The target was a methylase from Halobacteria involved in ubiquinone/menaquinone biosynthesis, and the binder was a nanobody (VHH). The site spanned several helices and neighbouring loops, mixing hydrophobic side chains with charged and polar ones. All structures and binding outcomes described here were computed, and none was measured.

Target sequence: MAEITAAEAYDRWFDNNKPLFDSEAQAIEAQLPETWTEGVEIGCGTGKFSERLGISRGVEPSEPMAQLAEDRGISVEQGTAEDLPLPADAVDLAALLGVVGYVADLADVFSELARVVSPGGHAVVAFLQADGAFADLYDTAANNGGYPDTLEWGDPYPLEMAKKATWRDVETVLSGLRAVGFTDMTTTQTLTQPIAEAIHTTEAPSTGHDEGSWIVVRAVRE

Starting nanobody: QLQLVESGGGLVQAGGSLRLSCTASGFTYYMGWFRQGPGKEREFVASIDRSGSGIYYADSVKGRFTISRDNAKNTLYLQMNSLKSEDTAVYYCAAEQNGFFFSPRAANLYDYWGKGTRVTVSS

In silico complex, binder last:
Amino acid sequence: MAEITAAEAYDRWFDNNKPLFDSEAQAIEAQLPETWTEGVEIGCGTGKFSERLGISRGVEPSEPMAQLAEDRGISVEQGTAEDLPLPADAVDLAALLGVVGYVADLADVFSELARVVSPGGHAVVAFLQADGAFADLYDTAANNGGYPDTLEWGDPYPLEMAKKATWRDVETVLSGLRAVGFTDMTTTQTLTQPIAEAIHTTEAPSTGHDEGSWIVVRAVRE
Amino acid sequence: QLQLVESGGGLVQAGGSLRLSCTASGFTYYMGWFRQGPGKEREFVASIDRSGSGIYYADSVKGRFTISRDNAKNTLYLQMNSLKSEDTAVYYCAAEQNGFFFSPRAANLYDYWGKGTRVTVSS
Repeated sequence: MAEITAAEAYDRWFDNNKPLFDSEAQAIEAQLPETWTEGVEIGCGTGKFSERLGISRGVEPSEPMAQLAEDRGISVEQGTAEDLPLPADAVDLAALLGVVGYVADLADVFSELARVVSPGGHAVVAFLQADGAFADLYDTAANNGGYPDTLEWGDPYPLEMAKKATWRDVETVLSGLRAVGFTDMTTTQTLTQPIAEAIHTTEAPSTGHDEGSWIVVRAVRE
Repeated sequence: QLQLVESGGGLVQAGGSLRLSCTASGFTYYMGWFRQGPGKEREFVASIDRSGSGIYYADSVKGRFTISRDNAKNTLYLQMNSLKSEDTAVYYCAAEQNGFFFSPRAANLYDYWGKGTRVTVSS
């Protein structure tokens, strides 16, 4: 059987959408602490963000995804965000980047973040917010079975992935982190431009969360 | 298009055992078991990837249930031991073909579902 690797297609999507990737990565970078001793990306996928941001450890349930991340030099453990293969207080930075919409139980995920991040350490959570322009586009495209031709998007986000997302609003994320003991939360945002421009032009991040589709929360474990 | 057919459900006394099977009509990467008890939401039970290295269980079944698969037969198994009344549910087989997994516990990640097999645990 010929195997078309979905992991390779997913990985290539970032290369074909570099303005979006760069916008998203810059917003995350703005919320990272200046230094960390032990950092992990939870749900690291193929390791695109980790490679760009200098995070050396990952947790990823998909073996094909994890293999691509390891090829990038990221040390990956197989596991889920709801039951991390890490001891308590194991890291001083945990990053959850682009996976909020895909996890089964966000409360369990945040409980695991609180368990593995040492006191004074950071969680960085990046996601497409509900009712933002990109979440609306993806929901509409999933319902219609395609993206508008007028958008002229050469390699659009895969419909298969768009169909699987449950987009969450910012207050759900902030409240969930607070409930498990994270404090001192700040937000940055990007992807505030019209979608037709955002897919072709890198946008620098700004403070807040009331305009952009991509939101990054930085929180401190108390 | 991919078809999943469960079997092995039935009535069993508490403390007893059952083995569920699910036959897939083609290639799968992730397979999993979910269940829905009376008046309850559907919940994750267990999942296994094609290599057999990625195995995950709900806390409520750890140590009592064992998931396994036979790729030559395209068949998924769930060995259920030490059954309790709270295990009473319809058990659903689920599958995903691409290995696109952010959370194997998330039901909406699975593209294909069986019709379910009923398990009743009597006290």

Numbering ran sequentially along each chain, without an antibody scheme. At the start, the binder's Phe100 and Phe102 lay against target Tyr10 and Met161, while its Glu96 and Asp111 formed salt bridges with target Lys164. Binder Asp49, Ser51 and Ser53 supplied hydrogen bonds to the patch around target Glu63 and Gln78.

The first mutant, Arg105Tyr, replaced an arginine that hydrogen-bonded to the target's Thr80, rested on its Glu82 and paired with its Asp83. The mutation was predicted to stabilize the complex, and this mutant became the current lead. Tyrosine kept the hydrogen bond and lay against both target Thr80 and Glu82, a fit that apparently outweighed the loss of salt bridges to Asp83. Binder Tyr30 also gained a hydrogen bond to the backbone of target Glu63.

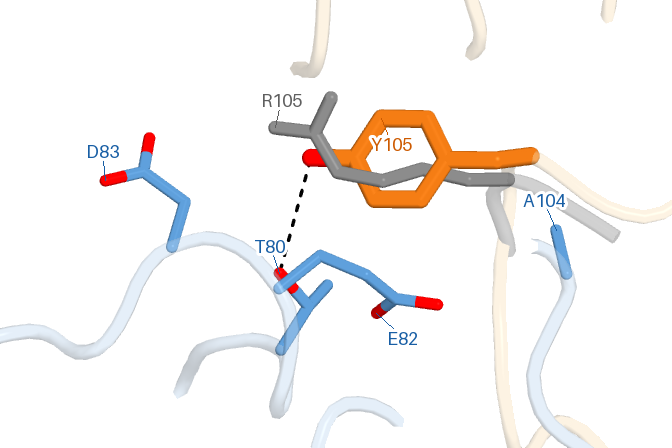
Arg105Tyr, with the old side chain in gray, the new one in orange, and target Thr80, Glu82, Asp83 and Ala104 in blue. These views use one predicted model apiece and draw its polar contacts as dashes; the text counts only contacts that most of the models share.

Asn98Asp altered a residue that only grazed target Ala6, Ala7 and Glu160. It was predicted to destabilize the complex and was dropped. The aspartate settled against target Ala6, but its negative charge was probably unwelcome near Glu160.

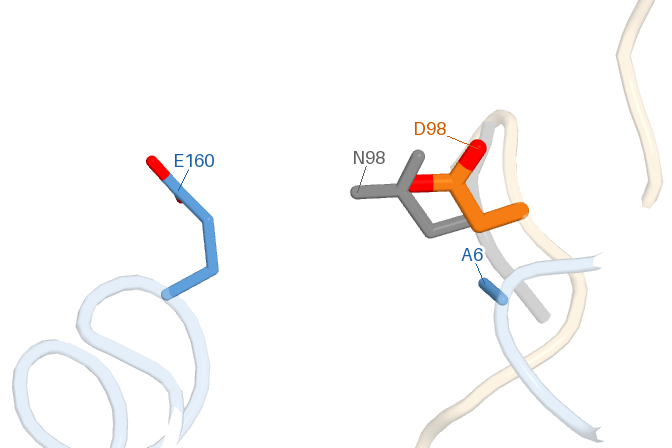
Asn98Asp beside target Ala6 and Glu160.

Tyr29Leu exchanged a ring that rested on target Pro64. The prediction was a less stable complex, so tyrosine stayed. Leucine still met the proline, and the contacts offered no clear explanation.

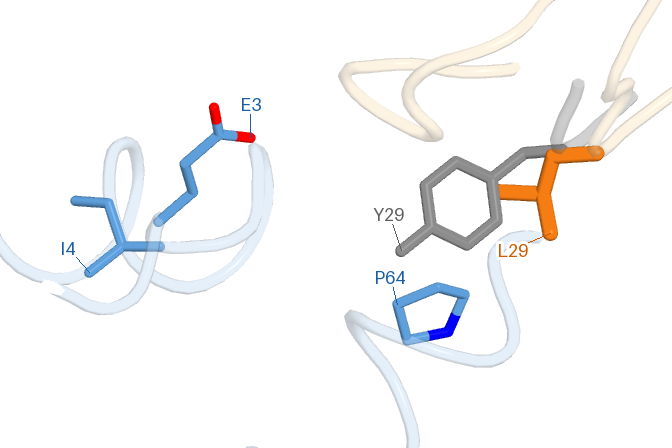
Tyr29Leu with target Glu3, Ile4 and Pro64.

Ser51Thr added a methyl group to a serine hydrogen-bonded to target Glu63. This was predicted to destabilize the complex, leaving the current lead in place. Threonine hardly reached Glu63, and binder Tyr30 lost its bond to that residue's backbone. The branched side chain may have kept the hydroxyl from lining up.

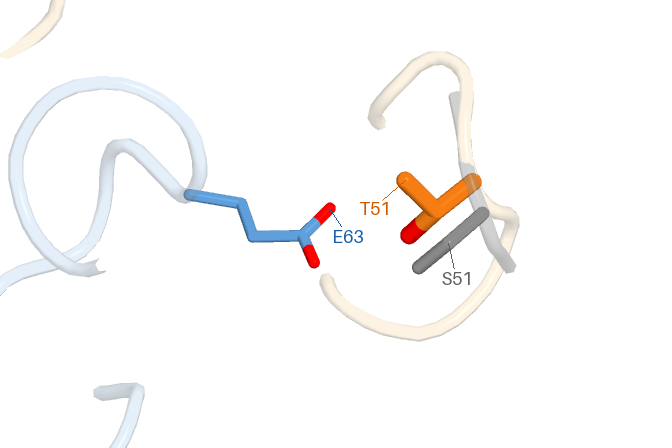
Ser51Thr next to target Glu63.

Tyr56Leu replaced a ring lying against target Thr80. A large destabilization was predicted, and the mutant was set aside. The leucine could not be placed reliably, so any need for a broad aromatic surface here remained a guess.

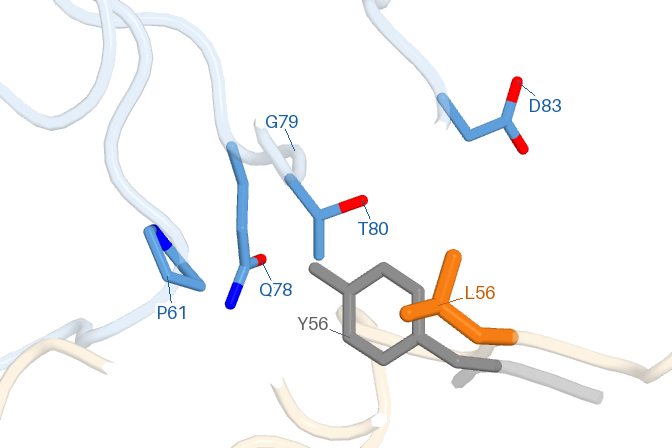
Tyr56Leu with target Pro61, Gln78, Gly79, Thr80 and Asp83.

Tyr105Ala cut back the tyrosine that hydrogen-bonded to target Thr80 and covered Thr80 and Glu82. It was predicted to destabilize the complex greatly and was not kept. Alanine merely brushed target Ala104, and binder Phe102 lost contact with target Met161. A methyl group was presumably too short to reach the surface that arginine and tyrosine had both used.

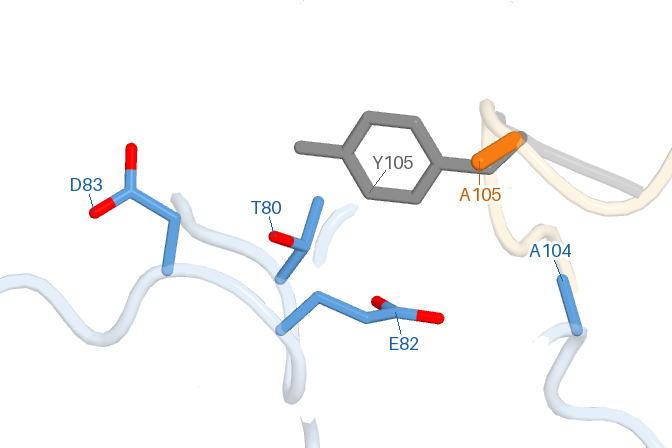
Tyr105Ala with target Thr80, Glu82, Asp83 and Ala104.

Tyr105Trp put a larger ring in place of the same tyrosine on target Thr80 and Glu82. The modelled complex was strongly destabilized, and tyrosine remained. Tryptophan touched both residues but made no hydrogen bond, while binder Phe100 parted from target Tyr10 and binder Ala106 from target Ala104. Its bulk may have displaced the surrounding binder loop.

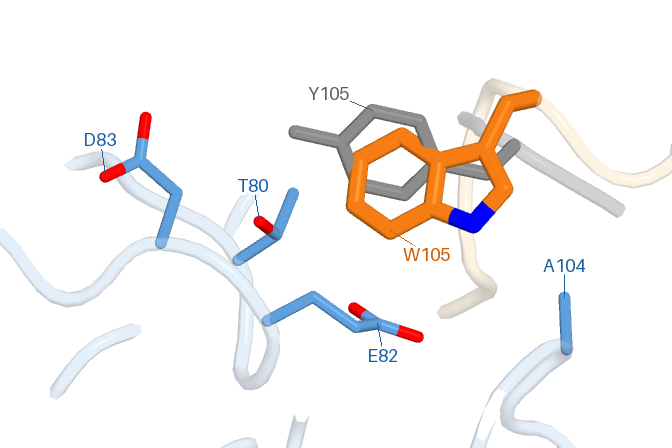
Tyr105Trp with target Thr80, Glu82, Asp83 and Ala104.

Asn108Asp changed an amide that hydrogen-bonded to the backbone of target Lys164. Predicted to destabilize the complex by a wide margin, it was discarded. Aspartate made only glancing contact with target Lys164 and Thr166, probably because a carboxylate cannot donate a hydrogen bond to a backbone carbonyl.

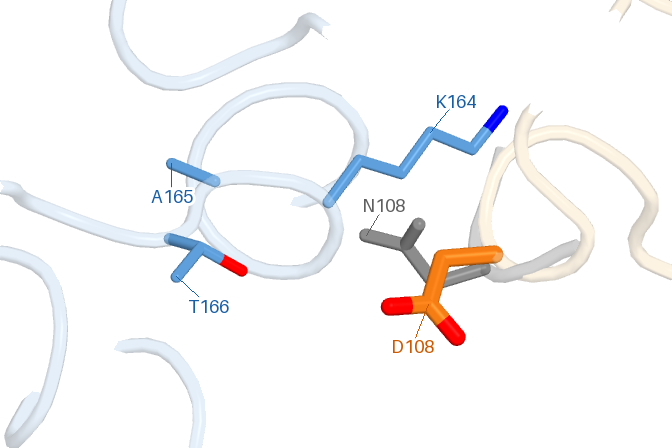
Asn108Asp beside target Lys164, Ala165 and Thr166.

Glu96His + Asn98Asp replaced a salt-bridge partner of target Lys164 along with the asparagine that skimmed target Ala6, Ala7 and Glu160. The pair was predicted to destabilize the complex severely, and the current lead stood. Neither new side chain had a dependable modelled position. Because Asn98Asp alone had cost less, losing the salt bridge plausibly added to the damage.

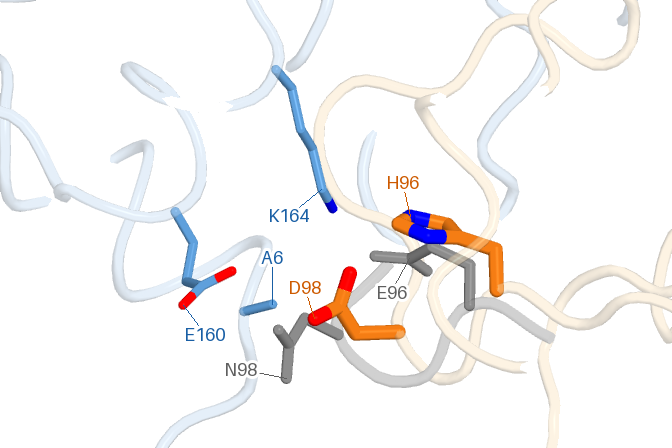
Glu96His + Asn98Asp with target Ala6, Glu160 and Lys164.

Leu109Ala shortened a residue that leaned on target Lys164 and hydrogen-bonded to it through the binder's backbone. This mutant was predicted to stabilize the complex and took over as the current lead. Alanine preserved the backbone bond, and binder Phe100 gained one to the same lysine, although binder Tyr105 lost its hydrogen bond to target Thr80. Removing bulk may have let the loop settle more closely around the lysine.

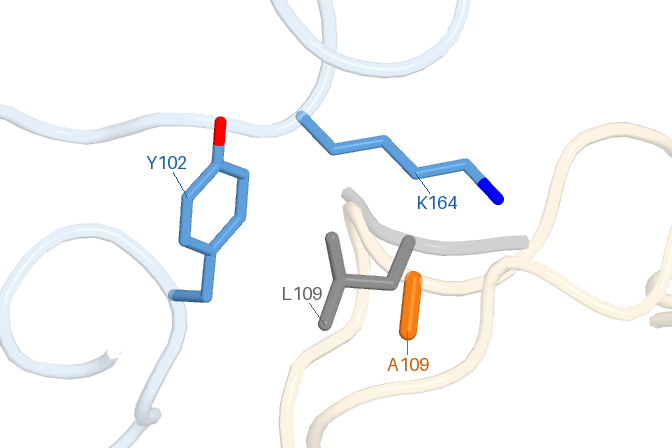
Leu109Ala with target Tyr102 and Lys164.

Gly54Lys added a long, charged side chain where glycine had scarcely met target Gln78. The predicted effect was a large destabilization, so glycine was retained. Lysine lay along Gln78 and bonded to its backbone, but binder Ser51 and Ser53 lost their respective hydrogen bonds to target Glu63 and Gln78. The new contact seemed to come at the expense of the existing polar network.

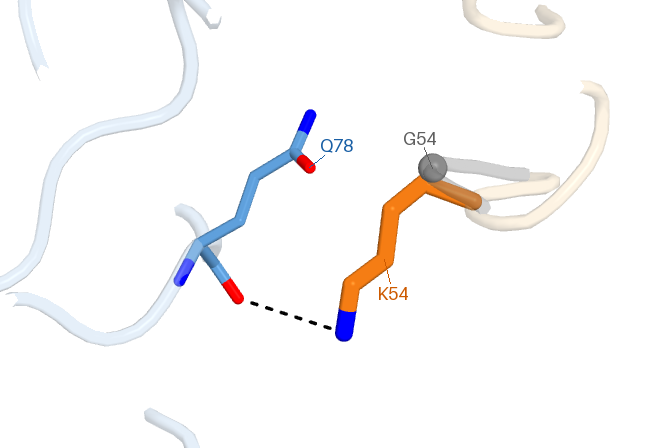
Gly54Lys next to target Gln78.

Ser51Asp + Gly54Ser changed both the serine bonded to target Glu63 and the glycine at the edge of target Gln78. Together they were predicted to destabilize the complex, and neither was kept. Asp51 found no lasting partner, perhaps repelled by Glu63. Ser54 hydrogen-bonded to Gln78, but binder Asp49 and Ser53 stopped doing so, and either mutation could have been responsible for the outcome.

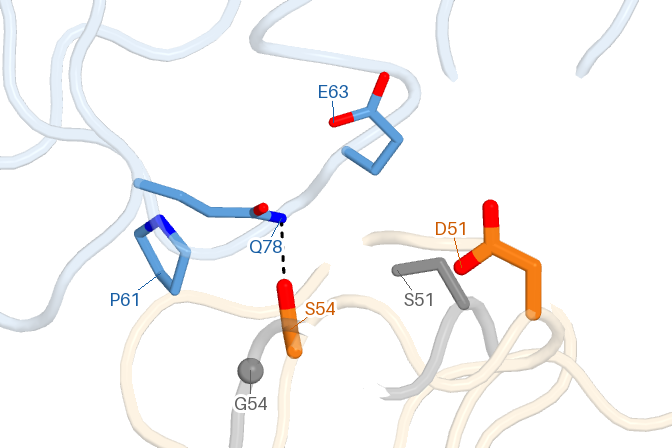
Ser51Asp + Gly54Ser with target Pro61, Glu63 and Gln78.

In Asp49Gly + Phe101Tyr, the old aspartate had hydrogen-bonded to target Gln78 while pressing against the like-charged Glu63, and the phenylalanine had lightly touched target Glu60, Pro61 and Ser62. Destabilization was predicted, and the current lead was unchanged. Tyr101 rested on Pro61 and Ser62, and binder Ser51 and Ser53 gained bonds to Glu63, which Gly49 only grazed. Losing the aspartate's bond to Gln78 may have outweighed these gains, though the mutations were not tested separately.

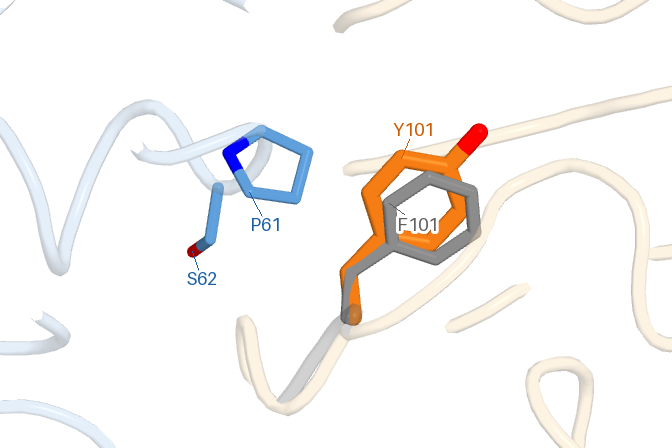
Phe101Tyr beside target Pro61 and Ser62.

Phe100Leu replaced a ring that contacted target Ala6, Tyr10, Met65, Glu160, Met161 and Lys164. The complex was predicted to be stabilized, making this mutant the current lead. Leucine gave up the side-chain contacts with Met65 and Lys164 but held the rest, including the backbone bond to Lys164, and binder Asn108 now lay against that lysine. A smaller hydrophobic group may have fitted this patch with less strain.

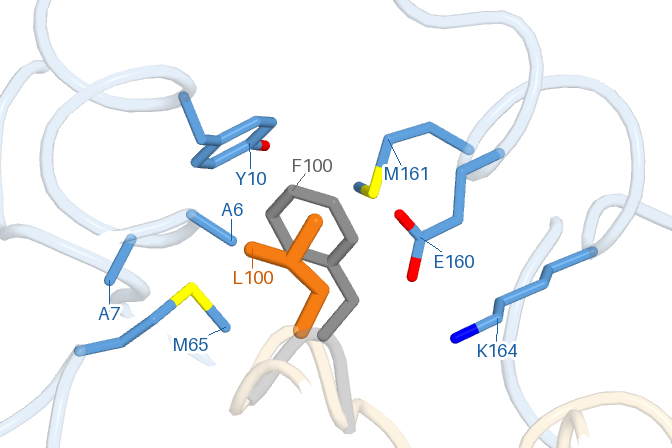
Phe100Leu among target Ala6, Ala7, Tyr10, Met65, Glu160, Met161 and Lys164.

Asn98Leu + Phe102Pro altered an asparagine resting on target Ala6 and a phenylalanine lodged among target Met65, Tyr102 and Met161. The combination was predicted to destabilize the complex sharply and was abandoned. Leu98 touched target Ala6 and Glu160, whereas Pro102 reached only target Tyr102. Losing the ring and constraining the backbone was a likely cause, but a contribution from Leu98 could not be excluded.

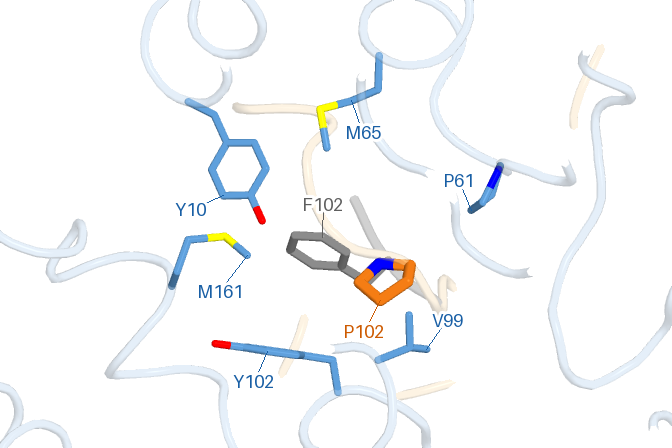
Phe102Pro among target Tyr10, Pro61, Met65, Val99, Tyr102 and Met161.

Gly99Leu gave a side chain to a residue whose backbone hydrogen-bonded to target Ser62. A much less stable complex was predicted, so glycine stayed. Leucine reached target Pro64, but the Ser62 bond disappeared, as did binder Tyr30's contacts with target Ser62 and Glu63. Close backbone approach here probably left little room for a side chain.

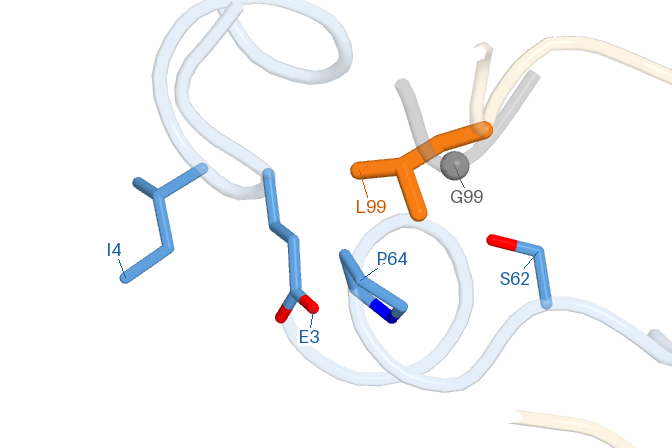
Gly99Leu with target Glu3, Ile4, Ser62 and Pro64.

Tyr30Leu + Asn108Arg replaced a tyrosine that touched target Ser62 and bonded to the Glu63 backbone, and an asparagine lying against target Lys164. The pair was predicted to stabilize the complex and became the current lead. Arg108 stayed against Lys164 and added hydrogen bonds to target Thr166 and the backbone of target Ala165. Leu30 had no consistent target contact, but binder Tyr29 gained bonds to Glu63, and binder Phe101 settled on target Pro61. Arginine's reach and hydrogen-bond donors plausibly helped, although neither mutation could be credited alone.

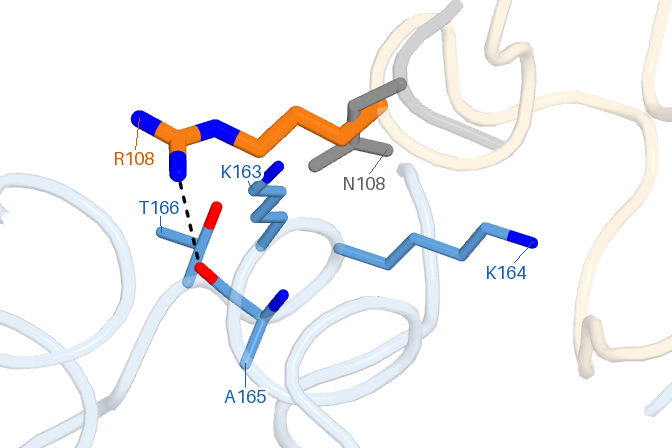
Asn108Arg with target Lys163, Lys164, Ala165 and Thr166.

That mutant was the best design overall, carrying Tyr30Leu + Phe100Leu + Arg105Tyr + Asn108Arg + Leu109Ala. Its interface was modelled with confidence, and its complex was predicted to be far more stable than the starting one.

Final nanobody: QLQLVESGGGLVQAGGSLRLSCTASGFTYLMGWFRQGPGKEREFVASIDRSGSGIYYADSVKGRFTISRDNAKNTLYLQMNSLKSEDTAVYYCAAEQNGLFFSPYAARAYDYWGKGTRVTVSS

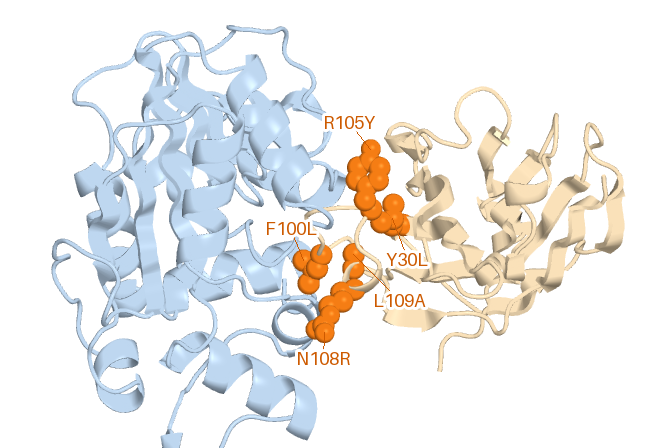
The whole final complex, with the target in pale blue, the binder in pale orange and the side chains that differ from the start as orange spheres.

Taken together, the predictions favored a hydrophobic centre flanked by closely fitted polar contacts. In the binder, that meant leucine at 100 against target Tyr10 and Met161, phenylalanine at 102 among target Met65, Val99 and Tyr102, and glycine at 99 to bring the backbone up to target Ser62. Around target Thr80 they favored tyrosines at binder 56 and 105, the latter outperforming arginine, alanine and tryptophan. Target Lys164 and the loop after it were best served by acidic residues at binder 96 and 111 (the latter never varied), a small residue at 109 and a hydrogen-bond donor at 108, where arginine was tested only together with Leu30. Near target Glu63, Pro64 and Gln78, the preferred binder residues were Tyr29, Asp49, Ser51 and Gly54, alongside the unchanged Ser53.

The predictions disfavored new negative charge at binder 98 and 108, and possibly 51, as well as large side chains at 54 and 99 and loss of the rings at 29, 56, 105 and probably 102. Several mutants gained a contact while disturbing established hydrogen bonds and were predicted to bind less well, so a new contact was worth judging against what its neighbours lost.